User: The target is the Phage-Barnase-EndoU-ColicinE5/D-RelE like nuclease 2 domain-containing protein from Bacillota.

Target sequence: MDILPKKKKESATDPYTTANTMAALEFDANDVCEELKAITVKDYAETMFDDRNAAAPPFFVFYRNIQTKDVYIKVKIRDKATGKVFCVSFHFVRYPKPSPLPYEG

Starting nanobody, numbered sequentially along the chain: QVQLVETGGGLVQTGGSLRLSCKASGRTDSIKSMGWFRQAPGKERDFVAKIILSSGSTTYADSVKGRFTISRDNASNMVYLLMNNLKPEDTAVYYCAAGSSTLAEAVDEDDFYYWGQGTQVTVSS

Expert: The structures and binding outcomes here are model predictions, so experiments could show something different.

User: What does Ser30Asp/Glu105Asp/Asp108Gly do to the starting nanobody?

Expert: Binder Ser30, in CDR1, hydrogen-bonds to target Asp51. In CDR3, Glu105 rests against target Pro98 and Asp108 against target Tyr72. The mutant ranks about the same, so the starting design remains the baseline.

The pose shifts, and Asp105 reaches target Tyr72, Val93 and Tyr95, with hydrogen bonds to the target backbone at Arg94 and Tyr95. However, Asp30 puts a negative charge beside target Asp51, and Gly108 makes no lasting contact. Gains and losses may cancel.

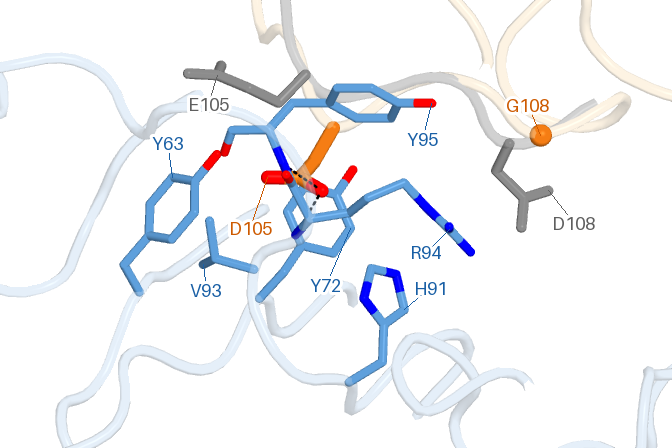
Glu105Asp and Asp108Gly near target Tyr72, Arg94 and Tyr95, with the old binder laid onto the new pose, old side chains gray, new ones orange and target residues blue. Dashes in these pictures mark polar contacts in a single prediction; a bond that most other predictions lack is treated as absent in the text.

User: What about Asp110Gln?

Expert: Asp110 in CDR3 forms a salt bridge with target Lys6, lies against target Tyr72 and hydrogen-bonds to target Ser89 and His91, while its backbone bonds to target Lys74. This replacement ranks far worse. No reliable pose emerges, but losing a negative charge near the target's lysines may be costly in this baseline.

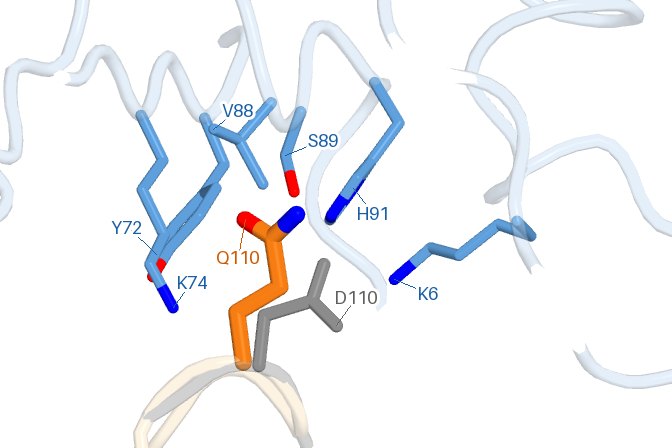
Asp110Gln overlaid on the baseline pose, with target Lys6, Lys74, Ser89 and His91.

User: And Glu105Pro?

Expert: Binder Glu105 touches target Pro98. With proline there, the design ranks worse, and its placement is uncertain. Proline restricts the backbone and removes an amide hydrogen, which may disturb the shape of CDR3.

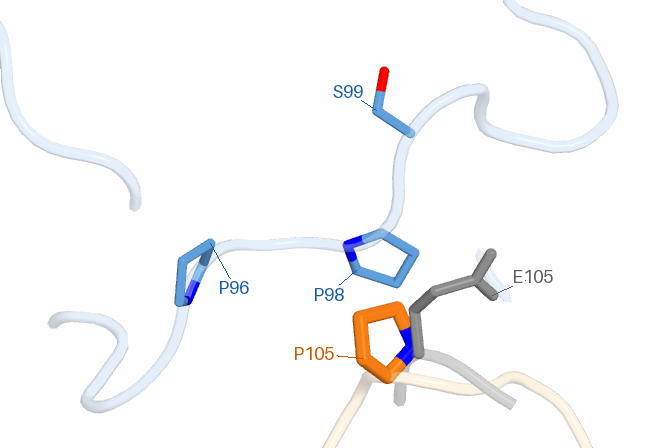
Glu105Pro beside target Pro96, Pro98 and Ser99.

User: How does Ser101Gln fare?

Expert: Ser101 in CDR3 hydrogen-bonds to target Glu46. The mutant ranks far better and becomes the baseline.

Gln101 lies against target Met48, and the pose shifts. Framework residues Glu44, Arg45 and Asp46 now engage target Lys8 through packing, a backbone hydrogen bond and a salt bridge, respectively. Binder Glu44 also leaves the like-charged target Asp14, while binder Phe47 loses its backbone bond to target Tyr95. The gain may owe more to this new seating than to glutamine's own contact.

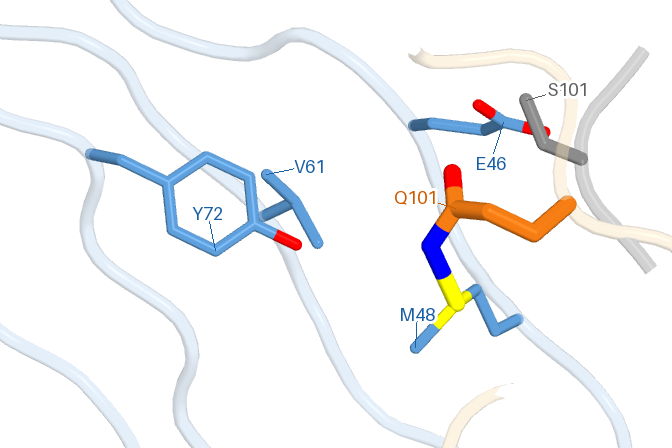
Ser101Gln with target Glu46, Met48, Val61 and Tyr72.

User: What happens with Asp29Ser/Thr102Gln/Leu103Ala on that baseline?

Expert: Asp29 in CDR1 has no stable partner. In CDR3, Thr102 and Leu103 hydrogen-bond to target Glu46, and Leu103 nestles among target Ala45, Val61, Tyr63 and Pro98. The result ranks far worse, with no dependable pose. Alanine would leave that largely hydrophobic patch underfilled, although its effect cannot be separated from those of the other replacements.

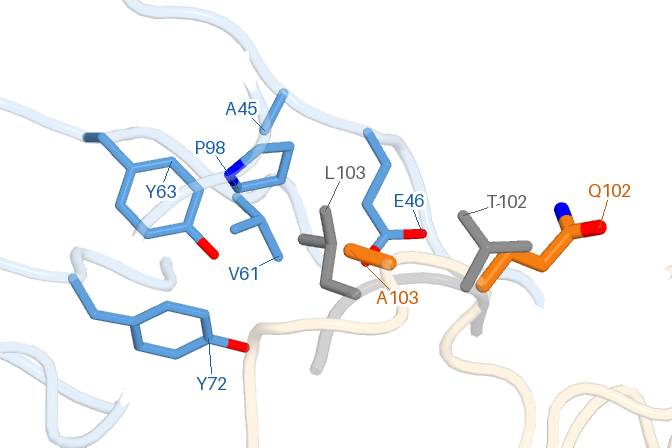
Leu103Ala and Thr102Gln near target Ala45, Glu46, Val61 and Tyr63.

User: How about Glu105Tyr/Asp108Tyr/Asp111Ile?

Expert: In the current pose, binder Glu105 lies along target Tyr72, His91 and Val93 and bonds to the target backbone at Arg94 and Tyr95. Binder Asp108 pairs with target Lys6 and Lys74, while binder Asp111 pairs with that same Lys74 and touches target Met48.

This combination ranks far worse. Its contacts cannot be assigned, but trading CDR3 carboxylates for bulky neutral groups probably sacrifices the charge match with the lysines.

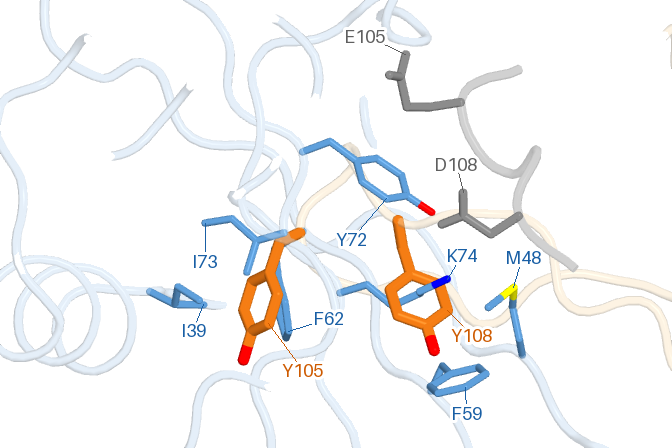
Glu105Tyr and Asp108Tyr overlaid on the baseline pose, with target Met48, Tyr72 and Lys74.

User: What does Ile31Thr do?

Expert: Ile31 in CDR1 makes no persistent contact with the target. The mutant ranks far worse and has no convincing pose. Interface contacts do not explain this, though isoleucine may support the nanobody's own loop structure.

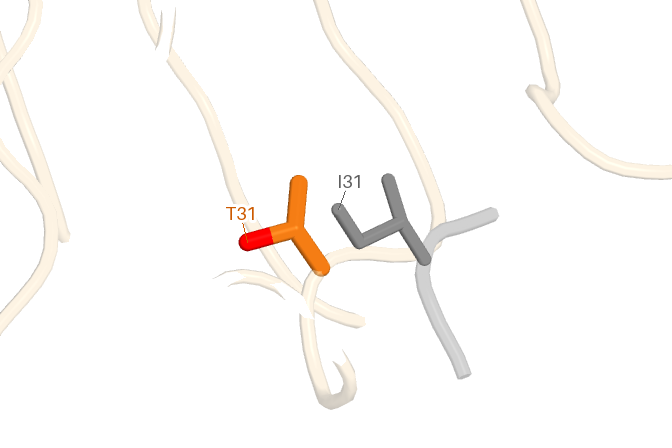
Ile31Thr, with no target residue close enough to draw.

User: And Leu103Tyr/Ala104Trp/Asp111Phe?

Expert: Binder Leu103 occupies the patch around target Val61, Ala104 touches target Tyr95, and Asp111 forms a salt bridge with target Lys74. Together the replacements rank far worse, leaving the binding geometry unresolved. The aromatic rings may crowd a closely fitted CDR3, and the lost charge could add to the damage.

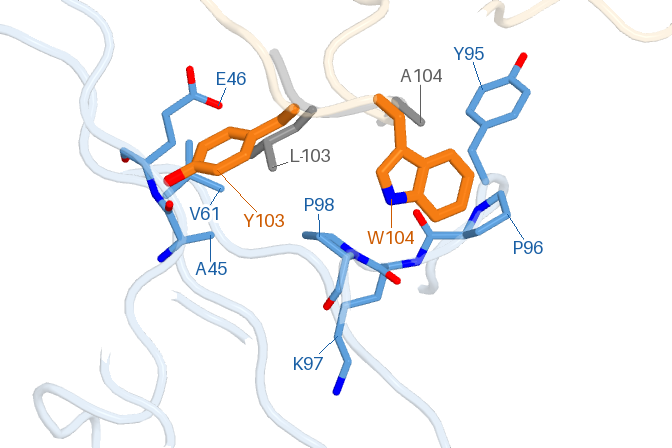
Leu103Tyr and Ala104Trp overlaid on the baseline pose, with target Val61, Tyr95 and Pro98.

User: What comes of Thr102Ala/Glu105Asp/Tyr113Asp?

Expert: Binder Thr102 bonds to target Glu46, and Glu105 to the target backbone at Arg94 and Tyr95. Tyr113, also in CDR3, leans on target Phe49, Asp50 and Arg52, with a backbone bond to the arginine.

The mutant ranks far worse and cannot be placed reliably. Removing threonine's hydroxyl and shortening the glutamate could weaken the loop's hydrogen bonding, but no single replacement can be blamed.

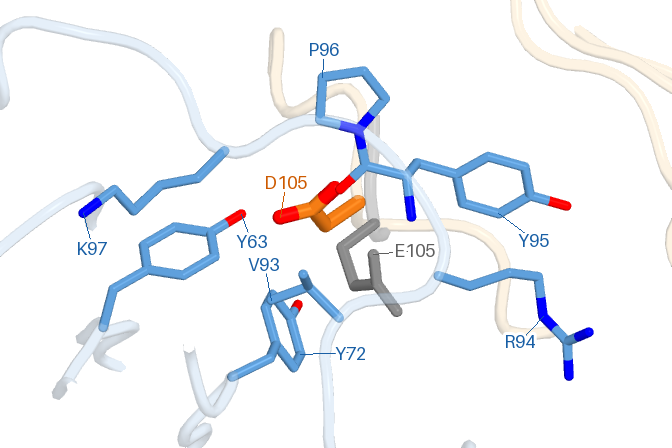
Glu105Asp overlaid on the baseline pose, with target Tyr72, Arg94 and Tyr95.

User: What about Ser100Asn/Leu103Phe/Val107Leu?

Expert: In CDR3, Ser100 only grazes target Glu46 and Phe49, Leu103 sits by target Ala45 and Val61, and Val107 rests on target Tyr95. This set ranks far worse, without a trustworthy pose. Every side chain grows, so crowding is a plausible cause.

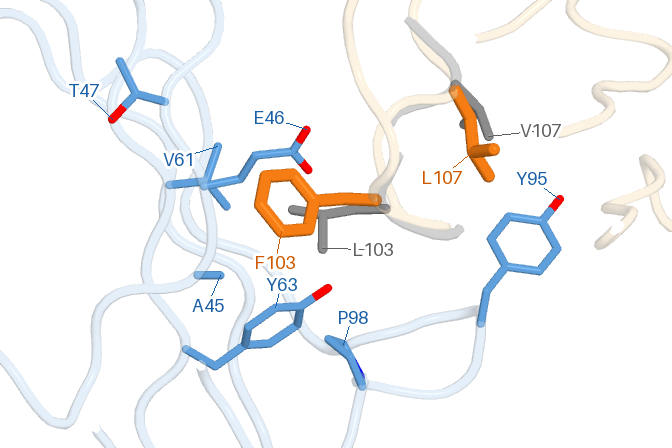
Leu103Phe and Val107Leu overlaid on the baseline pose, with target Ala45, Val61 and Tyr95.

User: How does Val107Gly compare with the baseline?

Expert: It removes the binder side chain that meets target Tyr95, and it ranks far worse. No clear pose is predicted. Glycine may make CDR3 too flexible, whereas a branched side chain would help hold its shape.

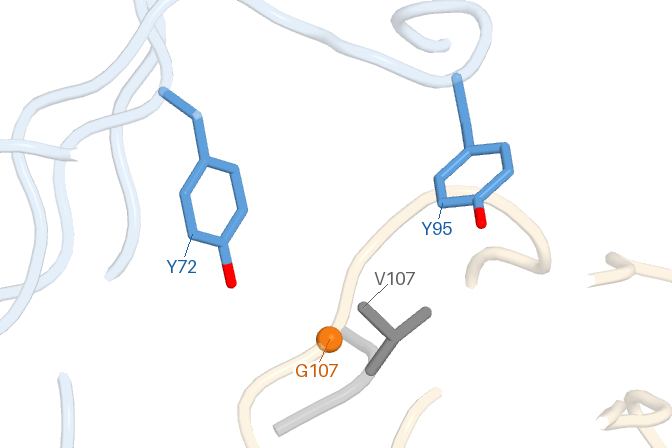
Val107Gly overlaid on the baseline pose, with target Tyr72 and Tyr95.

User: And Asp29Ser/Val107Thr/Tyr113Asp?

Expert: Binder Asp29 has no regular contact, Val107 meets target Tyr95, and Tyr113 lies against target Phe49, Asp50 and Arg52. The mutant ranks better, and these replacements join Gln101 in the baseline.

Ser29 still has no partner, and Thr107 keeps valine's branched shape while only brushing target Tyr95. Asp113 retains the backbone bond to target Arg52 and touches target Asp51, despite sitting near the negative target Asp50. These contacts do not readily explain the gain, and the credit belongs to the set as a whole.

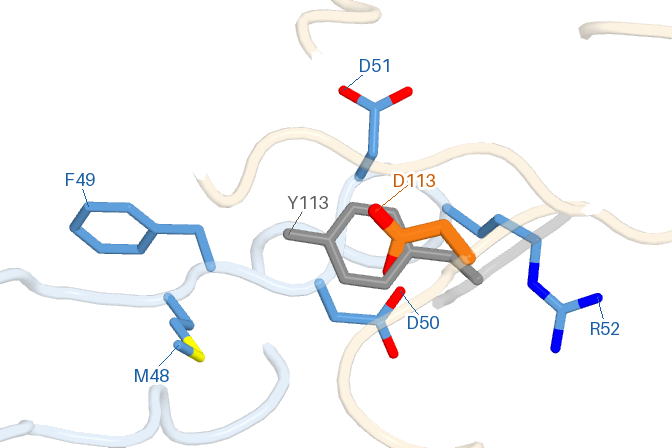
Tyr113Asp with target Phe49, Asp50, Asp51 and Arg52.

User: What does Asp110Gly do here?

Expert: Binder Asp110 now forms a salt bridge with target Lys74. The ranking is essentially unchanged, and the baseline keeps aspartate.

Gly110 has no lasting contact, but binder Thr107 settles against target Tyr95 and binder Asp111 against target Met48. Those gains and the neighboring acids may compensate. The earlier Asp110Gln was made in a different pose, where this position had a broader role.

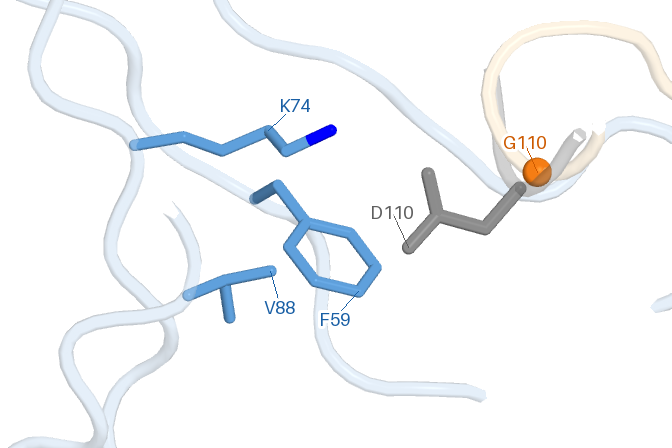
Asp110Gly near target Phe59, Lys74 and Val88.

User: What about Ser30Asp alone?

Expert: Binder Ser30 hydrogen-bonds to target Asp51. On its own, the replacement ranks worse. The bond gives way to neighboring negative charges, which probably repel. In the earlier triple mutant, the other replacements or the shifted pose may have masked that cost.

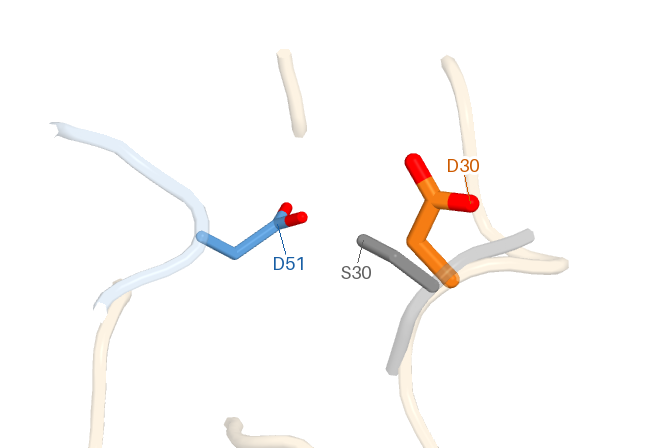
Ser30Asp beside target Asp51.

User: How does Ser30Tyr/Asp111Asn/Tyr114Ser turn out?

Expert: Binder Ser30 and CDR3's Tyr114 hydrogen-bond to target Asp51, with the tyrosine also lying against target Arg52. Binder Asp111 pairs with target Lys74. The mutant ranks far worse, and its pose is uncertain. Added bulk at 30, lost charge at 111 and the missing ring at 114 could each contribute.

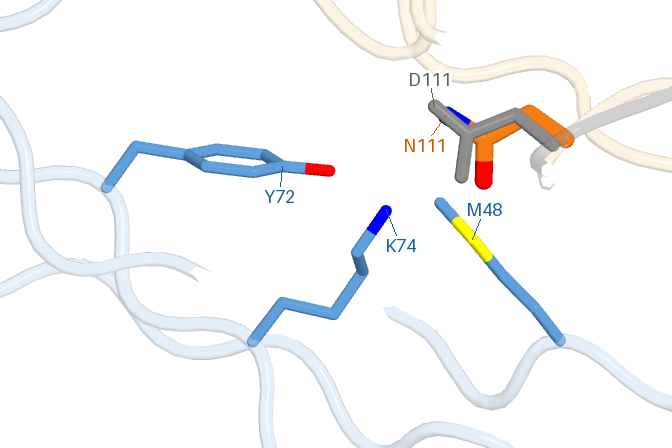
Asp111Asn overlaid on the baseline pose, with target Met48, Tyr72 and Lys74.

User: And Thr59Ala/Asp108Leu/Asp110Leu?

Expert: Thr59 in CDR2 touches target Tyr95. Binder Asp108 forms salt bridges with target Lys6 and Lys74, and Asp110 shares the latter. This design ranks far worse, with no well-defined placement. Leucines cannot pair with lysines, and since glycine is tolerated at 110, the cause may lie at 108 or 59, or in removing the acids together.

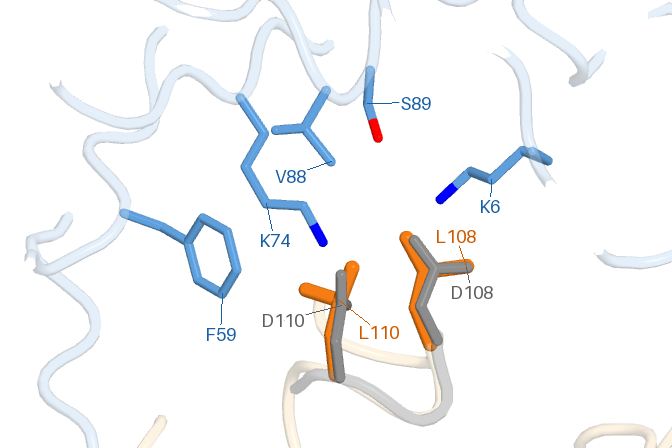
Asp108Leu and Asp110Leu overlaid on the baseline pose, with target Lys6, Phe59 and Lys74.

User: What happens with Ser100Tyr?

Expert: Binder Ser100 makes only glancing contact with target Glu46 and Phe49. Tyrosine there ranks far worse. It touches and hydrogen-bonds to target Asp51, but binder Asp113 and Tyr114 lose their packing against that residue. The large ring appears to gain its contact at their expense.

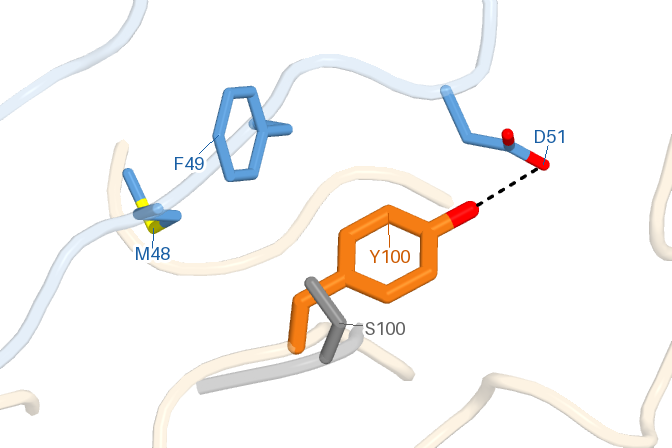
Ser100Tyr with target Met48, Phe49 and Asp51.

User: What about Gln101Ser?

Expert: Binder Gln101 rests against target Met48. Restoring serine ranks better and gives a new baseline.

Ser101 keeps the contact with target Met48 and regains the hydrogen bond to target Glu46, although binder Leu103 loses touch with target Tyr63. The preference at 101 therefore seems to depend on context. With the other replacements present, the shifted pose may no longer need glutamine, leaving serine free to add its bond.

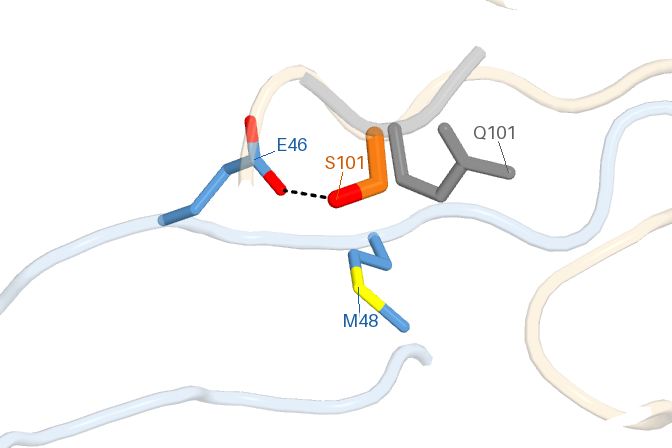
Gln101Ser beside target Glu46 and Met48.

User: Which design is best overall?

Expert: It is this latest baseline, which ranks far better than the start and has a confidently predicted interface. Because position 101 is serine again, it differs from the start only by Asp29Ser/Val107Thr/Tyr113Asp.

Final sequence: QVQLVETGGGLVQTGGSLRLSCKASGRTSSIKSMGWFRQAPGKERDFVAKIILSSGSTTYADSVKGRFTISRDNASNMVYLLMNNLKPEDTAVYYCAAGSSTLAEATDEDDFDYWGQGTQVTVSS

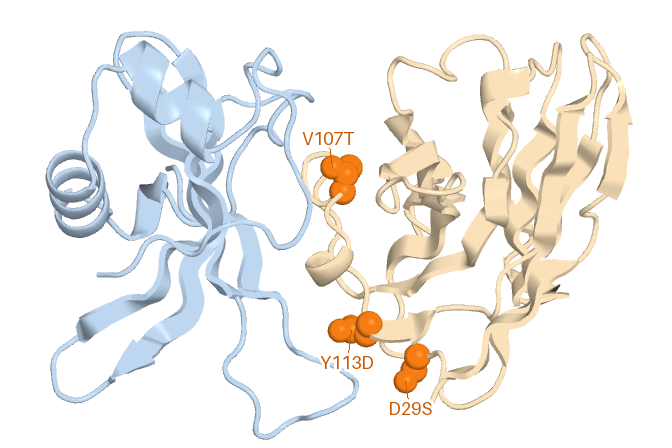
The whole final complex, with the target pale blue, the binder pale orange and the side chains that differ from the start as orange spheres.

User: What does this target want from a binder?

Expert: The predictions favor an acidic, closely fitted CDR3. Binder Asp108, Asp110 and Asp111 gather around target Lys74, with Asp108 also reaching target Lys6, though Asp110 can give way to glycine in the shifted pose. Binder Glu105 bonds to the target backbone at Arg94 and Tyr95. Small hydroxyl side chains at binder 101 and 102 suit target Glu46, and leucine at 103 fits the patch of target Ala45, Val61 and Pro98. The evidence for 102, 103, 108 and 111 comes only from combined replacements.

Around that core, the favored design offers neutral hydrogen-bond donors, Ser30 and Tyr114, to target Asp51, while framework residues 44 to 46 hold target Lys8. Binder position 113 bonds to target Arg52 through its backbone and need not be aromatic.

The predictions also favor keeping binder Ile31, a small residue at 100, and valine or threonine at 107. They disfavor a negative charge at 30, proline at 105, glycine at 107, aromatic bulk at 100 or around 103 and 104, and stripping several acids from CDR3 at once.